Changing a minibinder against a cyclophilin TM1367-like protein

The surface that the binder covered was a patch of strands and loops on a cyclophilin TM1367-like domain-containing protein from Nitrososphaerota. It offered aromatic side chains, exposed backbone and a scattering of charges, which the 65-residue minibinder met with its first and third helices. All structures and binding effects described here were computed rather than measured.

Target sequence: MRKAVSLEFSELHEKVIIELDDSQSPKTVRAIINNLPIKVTVNRWGDELYTDETPVKAGEENAKSVVSLLDVAYWPEGSALCFFYGLTPISKQGKILPYSPVNIIGRIMSKPTANIQEFLKSVEKTHVSNKVPVTLSQL

Starting binder: NPGETRAERRRRFLFAIMDAFQELAEEGLSFEEILTEIRRRVEASGDEEYLSVYEEFSAEVRKRQ

The predicted pose of the binder on its target:
Amino acid sequence: MRKAVSLEFSELHEKVIIELDDSQSPKTVRAIINNLPIKVTVNRWGDELYTDETPVKAGEENAKSVVSLLDVAYWPEGSALCFFYGLTPISKQGKILPYSPVNIIGRIMSKPTANIQEFLKSVEKTHVSNKVPVTLSQL
Amino acid sequence: NPGETRAERRRRFLFAIMDAFQELAEEGLSFEEILTEIRRRVEASGDEEYLSVYEEFSAEVRKRQ
Repeated sequence: MRKAVSLEFSELHEKVIIELDDSQSPKTVRAIINNLPIKVTVNRWGDELYTDETPVKAGEENAKSVVSLLDVAYWPEGSALCFFYGLTPISKQGKILPYSPVNIIGRIMSKPTANIQEFLKSVEKTHVSNKVPVTLSQL
Repeated sequence: NPGETRAERRRRFLFAIMDAFQELAEEGLSFEEILTEIRRRVEASGDEEYLSVYEEFSAEVRKRQ
């Protein structure tokens, strides 16, 4: 099953389309859908965006220690969503390495209005003293 | 923070360590220099829970090396 959802960065006036895909982590994807809309904040870690704790509770489900560009994942250790726009600070040899294993739940299907690096910089600038609110919701 | 659970406090510490790691990497420190500096900051806090989170973080990221 594949389902399009929106990730809205209200303070940045950006809206990103995510395609949820249950092929790798069907229980995790179902739990995410059952909790929509999800209102959290995001942090930046290199070219990864990750959220504060979500209400979604799920264990590892075919979890990966290496991910692909534009993957969307659920991170069990942080109970968080992760959006991989590029390398993390611990990445090596061009491999995108999450902090700890993550369940792949889908892909980023649209790019922000700004180019990716400008978008990531705006997230970081907003994050300095405030949290960056996002809403994941059904289309 | 009053009302903060232990799990929430540990997650806040983890996220603080991740922020510091990124900051120091952007300054050009090596992997080992980064972990050493973060440990120094964590030990200076005097918080045993924070140190516990650092030890777990350090172990996890070393698996990637």

The binder's first helix lay over the target's Trp45, Tyr50 and Trp75, and its third helix ran past the target's Ile90 and Tyr99. Each step made one change to the parent sequence, meaning the best design so far.

In the first step, the predicted effect of Gln65Glu on binding was detrimental. The binder's terminal Gln65 had hydrogen-bonded through its backbone to the target's Lys92, but with glutamate the complex could not be placed confidently. A backbone bond should survive such a swap, so the old contact did not explain the loss.

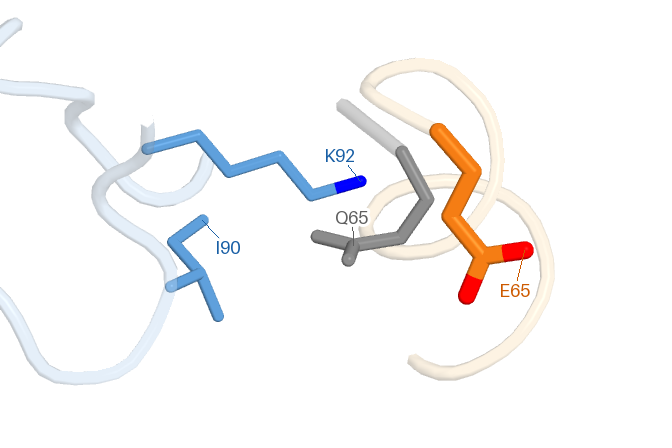
Gln65Glu near the target's Ile90 and Lys92, with the old side chain gray, the new one orange and target residues blue. The close-ups each come from a single predicted structure, whose polar contacts are dashed; the text follows the consensus of the predictions, so the two can differ.

Relative to the parent sequence, Arg64Leu made the modelled interaction much weaker. Arg64 had rested against the target's Ile90 and Leu97 and hydrogen-bonded to the backbone of Pro98 and Tyr99. No reliable arrangement emerged with leucine, whose side chain cannot form hydrogen bonds, suggesting that this site needed a polar tip.

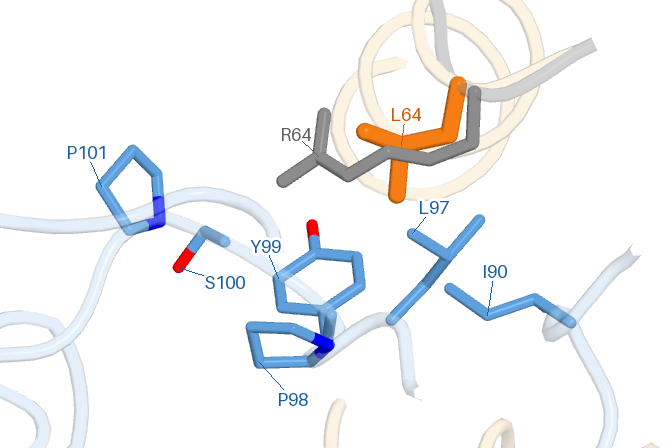
Arg64Leu beside the target's Ile90 and the stretch from Leu97 to Pro101.

Met18Val was predicted to be highly unfavorable for binding. Met18 had nestled among the target's Trp45, Tyr50 and Trp75, with a backbone hydrogen bond to Trp45. The valine variant had no trustworthy binding position. A short side chain that branches next to the backbone probably could not follow methionine's path between the rings.

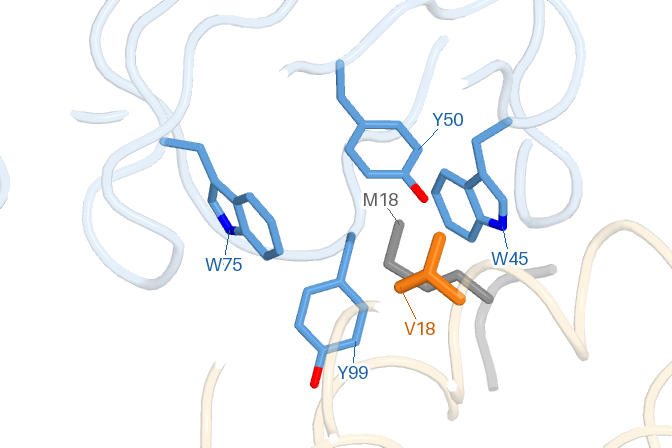
Met18Val with the target's Trp45, Tyr50, Trp75 and Tyr99.

The computed effect of Leu14Val was detrimental. Valine kept leucine's contacts with the target's Trp75 and Tyr99 and added Glu77, while binder residues 17 and 18 gained contact with Tyr99. However, the binder's Glu60 and Val61 lost Tyr99, and Val61 also lost Ile90. The smaller residue may have let the first helix settle closer at the third helix's expense.

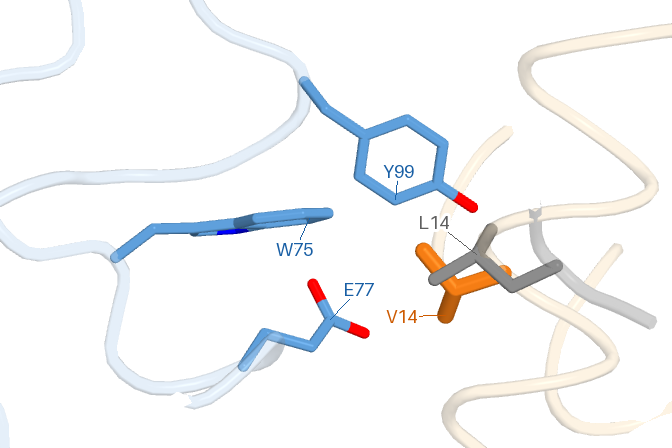
Leu14Val with the target's Trp75, Glu77 and Tyr99.

Met18Ile made the predicted interaction much weaker than that of the parent sequence. Where methionine had fitted the target's aromatic cluster, isoleucine left the binder's placement uncertain. Isoleucine is about as large as methionine but branches like valine, so the two results together pointed to shape and reach more than bulk.

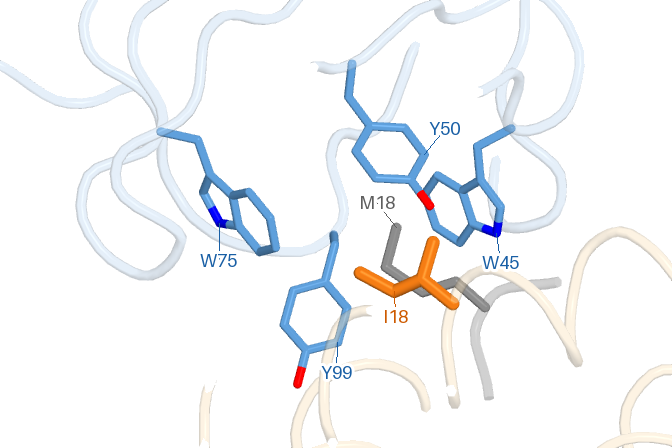
Met18Ile among the target's Trp45, Tyr50, Trp75 and Tyr99.

Glu60Gln was modelled as highly favorable for binding. Glu60 had simply leaned on the target's Tyr99 and Ser100, whereas glutamine stayed against Tyr99 and hydrogen-bonded to its backbone. Elsewhere, the binder's Arg64 gained a bond to the backbone of the target's Ser65, and Phe21 lost touch with Ile90. An amide can donate a hydrogen bond, which a charged carboxylate cannot, and this probably explained the gain. The change entered the parent sequence.

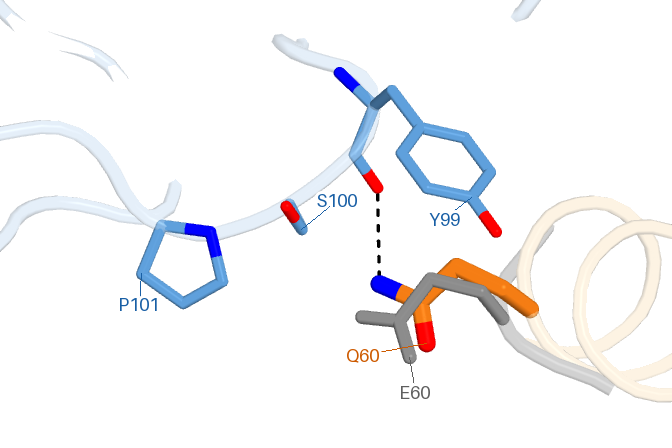
Glu60Gln beside the target's Tyr99, Ser100 and Pro101.

The predicted effect of Phe15Trp was strongly detrimental. Phe15 had touched the target's Tyr50, Asp52, Trp75 and Gly78, of which tryptophan retained only Tyr50. The larger ring apparently could not occupy the same space, and the return of the binder's Phe21 to Ile90 did not compensate.

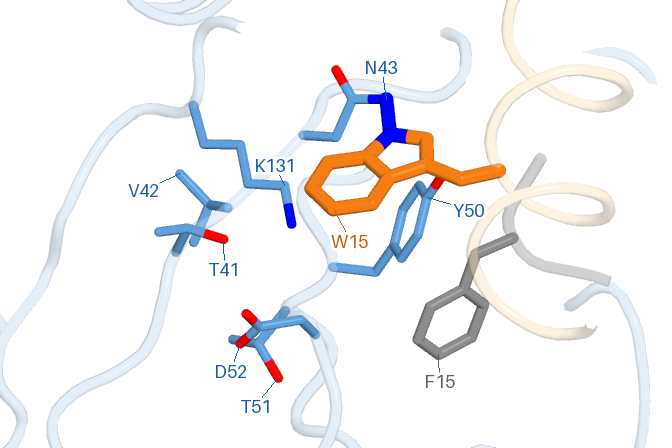
Phe15Trp with nearby target residues, including Asn43, Tyr50, Asp52 and Lys131.

Compared with the parent sequence, Arg64Gln strengthened the computed interaction. Glutamine preserved arginine's hydrogen bonds to the backbone of the target's Ser65 and Pro98 and its contact with Ile90, while giving up Leu97. The binder's Phe21 regained Ile90, Gln60 reached Ser100, and Gln65 bonded to the Ile90 backbone, although the first helix lost contacts with Glu77 and Gly78. Taken with the leucine result, this suggested that hydrogen bonding mattered here more than positive charge. Gln64 was kept alongside Gln60.

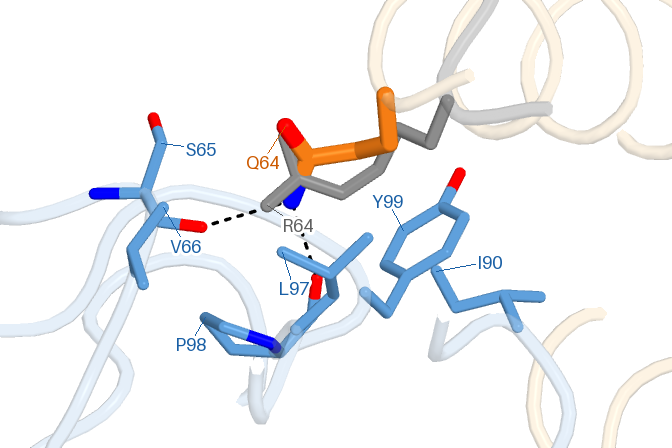
Arg64Gln with the target's Ser65, Ile90, Leu97, Pro98 and Tyr99.

Phe57Ile was expected to be very unfavorable for binding. The binder's Phe57 had lain against the target's Tyr99, and the isoleucine variant could not be positioned with confidence. A flat aromatic face probably supported the tyrosine ring in a way that a branched aliphatic group could not.

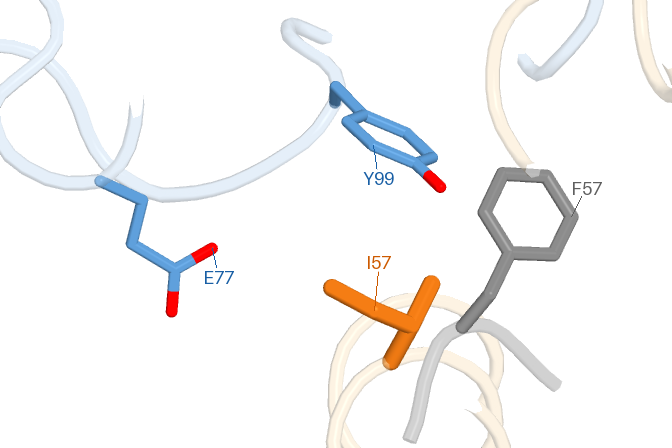
Phe57Ile near the target's Glu77 and Tyr99.

The modelled effect of Phe21Leu was strongly detrimental. Both side chains touched the target's Pro89 and Ile90, so the contacts alone did not account for this. The broader ring may have covered that hydrophobic loop better, or helped hold the binder's own helices together.

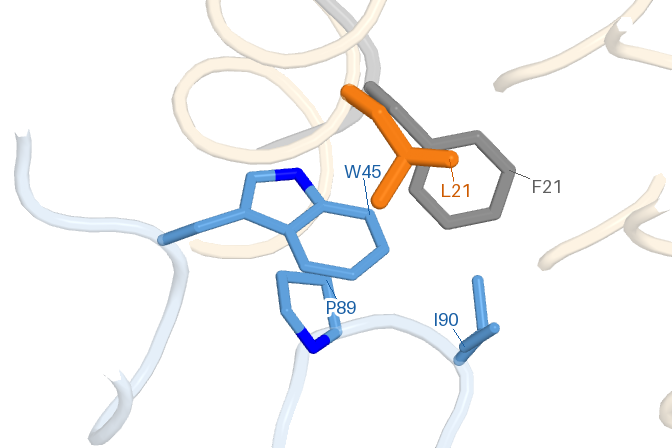
Phe21Leu with the target's Trp45, Pro89 and Ile90.

Arg11Lys weakened the predicted interaction relative to the parent sequence. Lysine retained arginine's salt bridge to the target's Glu53, touched Gly78 and hydrogen-bonded to Ser79, but it also came close to the target's Lys57. Meanwhile the binder's Gln64 traded its backbone partner Ser65 for Tyr99. Repulsion between the lysines may have outweighed the added contacts.

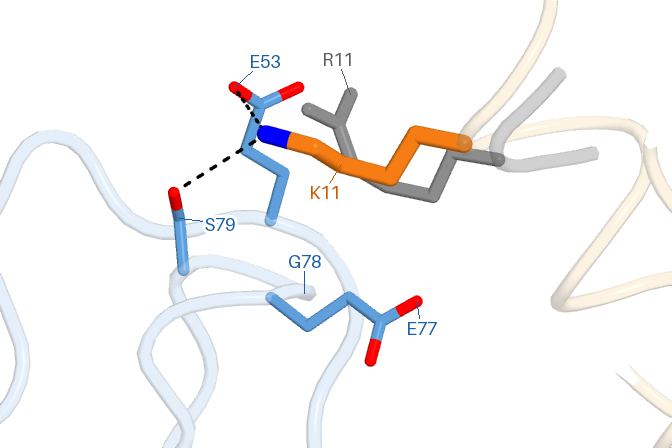
Arg11Lys with the target's Glu53, Glu77, Gly78 and Ser79.

Gln22Asp was computed to be neutral for binding. Like glutamine, aspartate sat against the target's Trp45 and Pro89 and hydrogen-bonded to the Gly46 backbone. The site seemed to tolerate a shorter, charged residue that preserved these contacts, and the parent sequence kept Gln22.

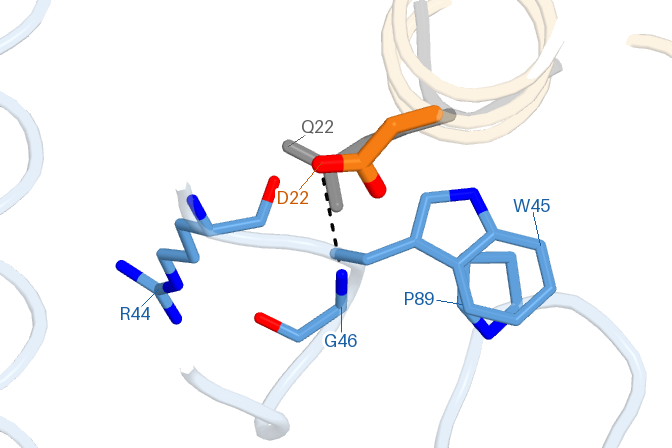
Gln22Asp with the target's Arg44, Trp45, Gly46 and Pro89.

The predicted effect of Glu56Tyr was strongly detrimental. Glu56 had only grazed the target's Tyr99, while tyrosine pressed against Glu77 and hydrogen-bonded to it. These new contacts did not explain the loss, though they showed that an added hydrogen bond need not improve a design.

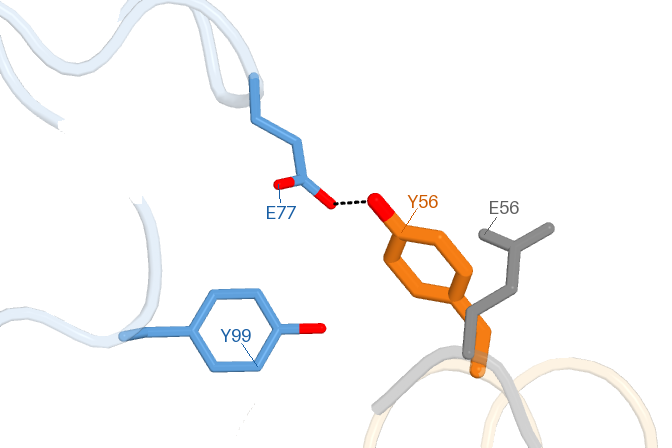
Glu56Tyr beside the target's Glu77 and Tyr99.

Relative to the parent sequence, Gln22His made the modelled interaction stronger. Histidine kept the contact with the target's Trp45 and the bond to the Gly46 backbone. It left Pro89, lay against Arg44 and Gly46, and added a hydrogen bond to Glu124. The binder's Leu14 and Phe15 also recovered Glu77 and Gly78, respectively. With a nitrogen on each side, the ring could plausibly bridge partners that glutamine and aspartate had not. His22 was carried forward.

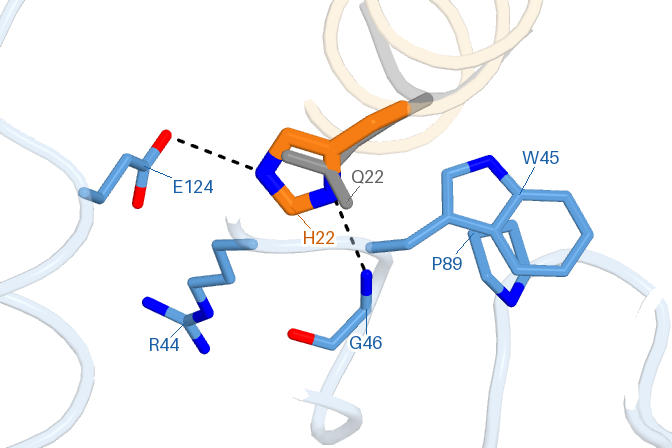
Gln22His with the target's Arg44, Trp45, Gly46, Pro89 and Glu124.

Glu8Gln was predicted to be neutral for binding. Glu8 had lain near the target's like-charged Glu53 in the starting design but had no persistent contact in the parent sequence. Glutamine merely brushed Glu53, and the binder's Gln64 lost its bond to the target's Ser65. There was probably little repulsion to relieve, and the change was not kept.

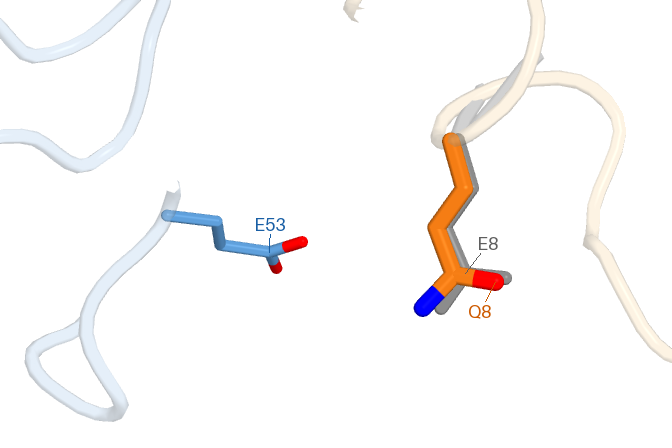
Glu8Gln near the target's Glu53.

The computed effect of Ser52Asp was neutral. Neither serine nor aspartate at this position on the binder's third helix made lasting contact with the target, which probably explained the indifference. The parent sequence stayed unchanged.

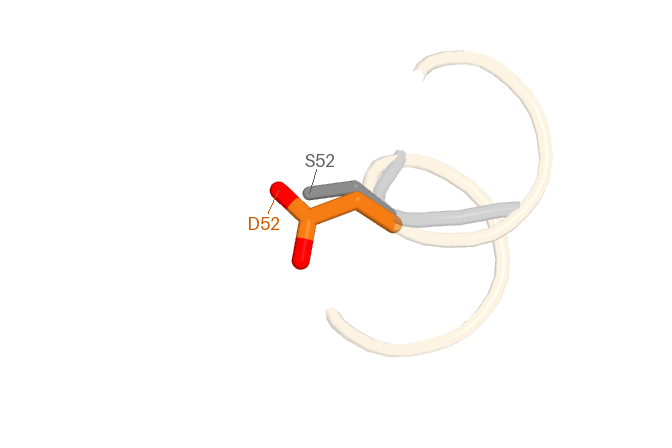
Ser52Asp on the binder, with no target residue close enough to be drawn.

The best design overall was Gln22His/Glu60Gln/Arg64Gln. It had a confidently modelled interface and was predicted to bind far better than the starting design.

Final binder: NPGETRAERRRRFLFAIMDAFHELAEEGLSFEEILTEIRRRVEASGDEEYLSVYEEFSAQVRKQQ

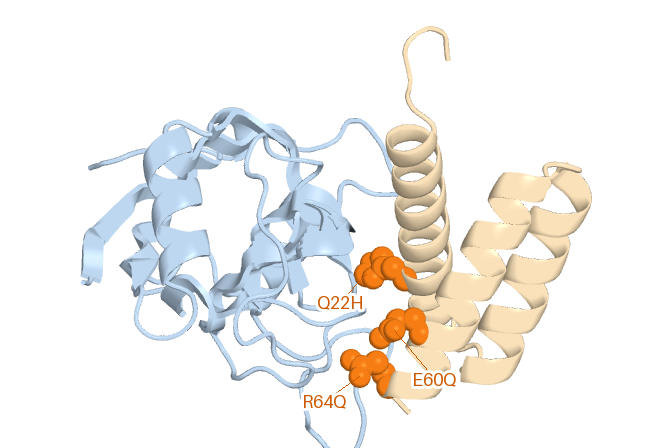
The final complex, with the target pale blue, the binder pale orange and the changed side chains as orange spheres.

For this target, the predictions favored a closely fitted hydrophobic center. The binder needed a long, unbranched methionine at 18 among the target's Trp45, Tyr50 and Trp75, with leucine at 14 against Trp75 and Tyr99. Phenylalanine was preferred at 15 beside the target's Tyr50 and Trp75, at 21 over Pro89 and Ile90, and at 57 against Tyr99.

Around that center, the predictions favored polar side chains able to reach the target's backbone: glutamine at binder position 60 for Tyr99, glutamine at 64 for Ser65 and Pro98, and histidine at 22 for Gly46 as well as the Glu124 side chain. Arginine at 11 was the preferred partner for the target's Glu53, while binder positions 8 and 52 tolerated the changes tried. The predictions argued against valine or isoleucine at 18, valine at 14, tryptophan at 15, aliphatic replacements at 21, 57 or 64, tyrosine at 56, and glutamate at 60 or 65.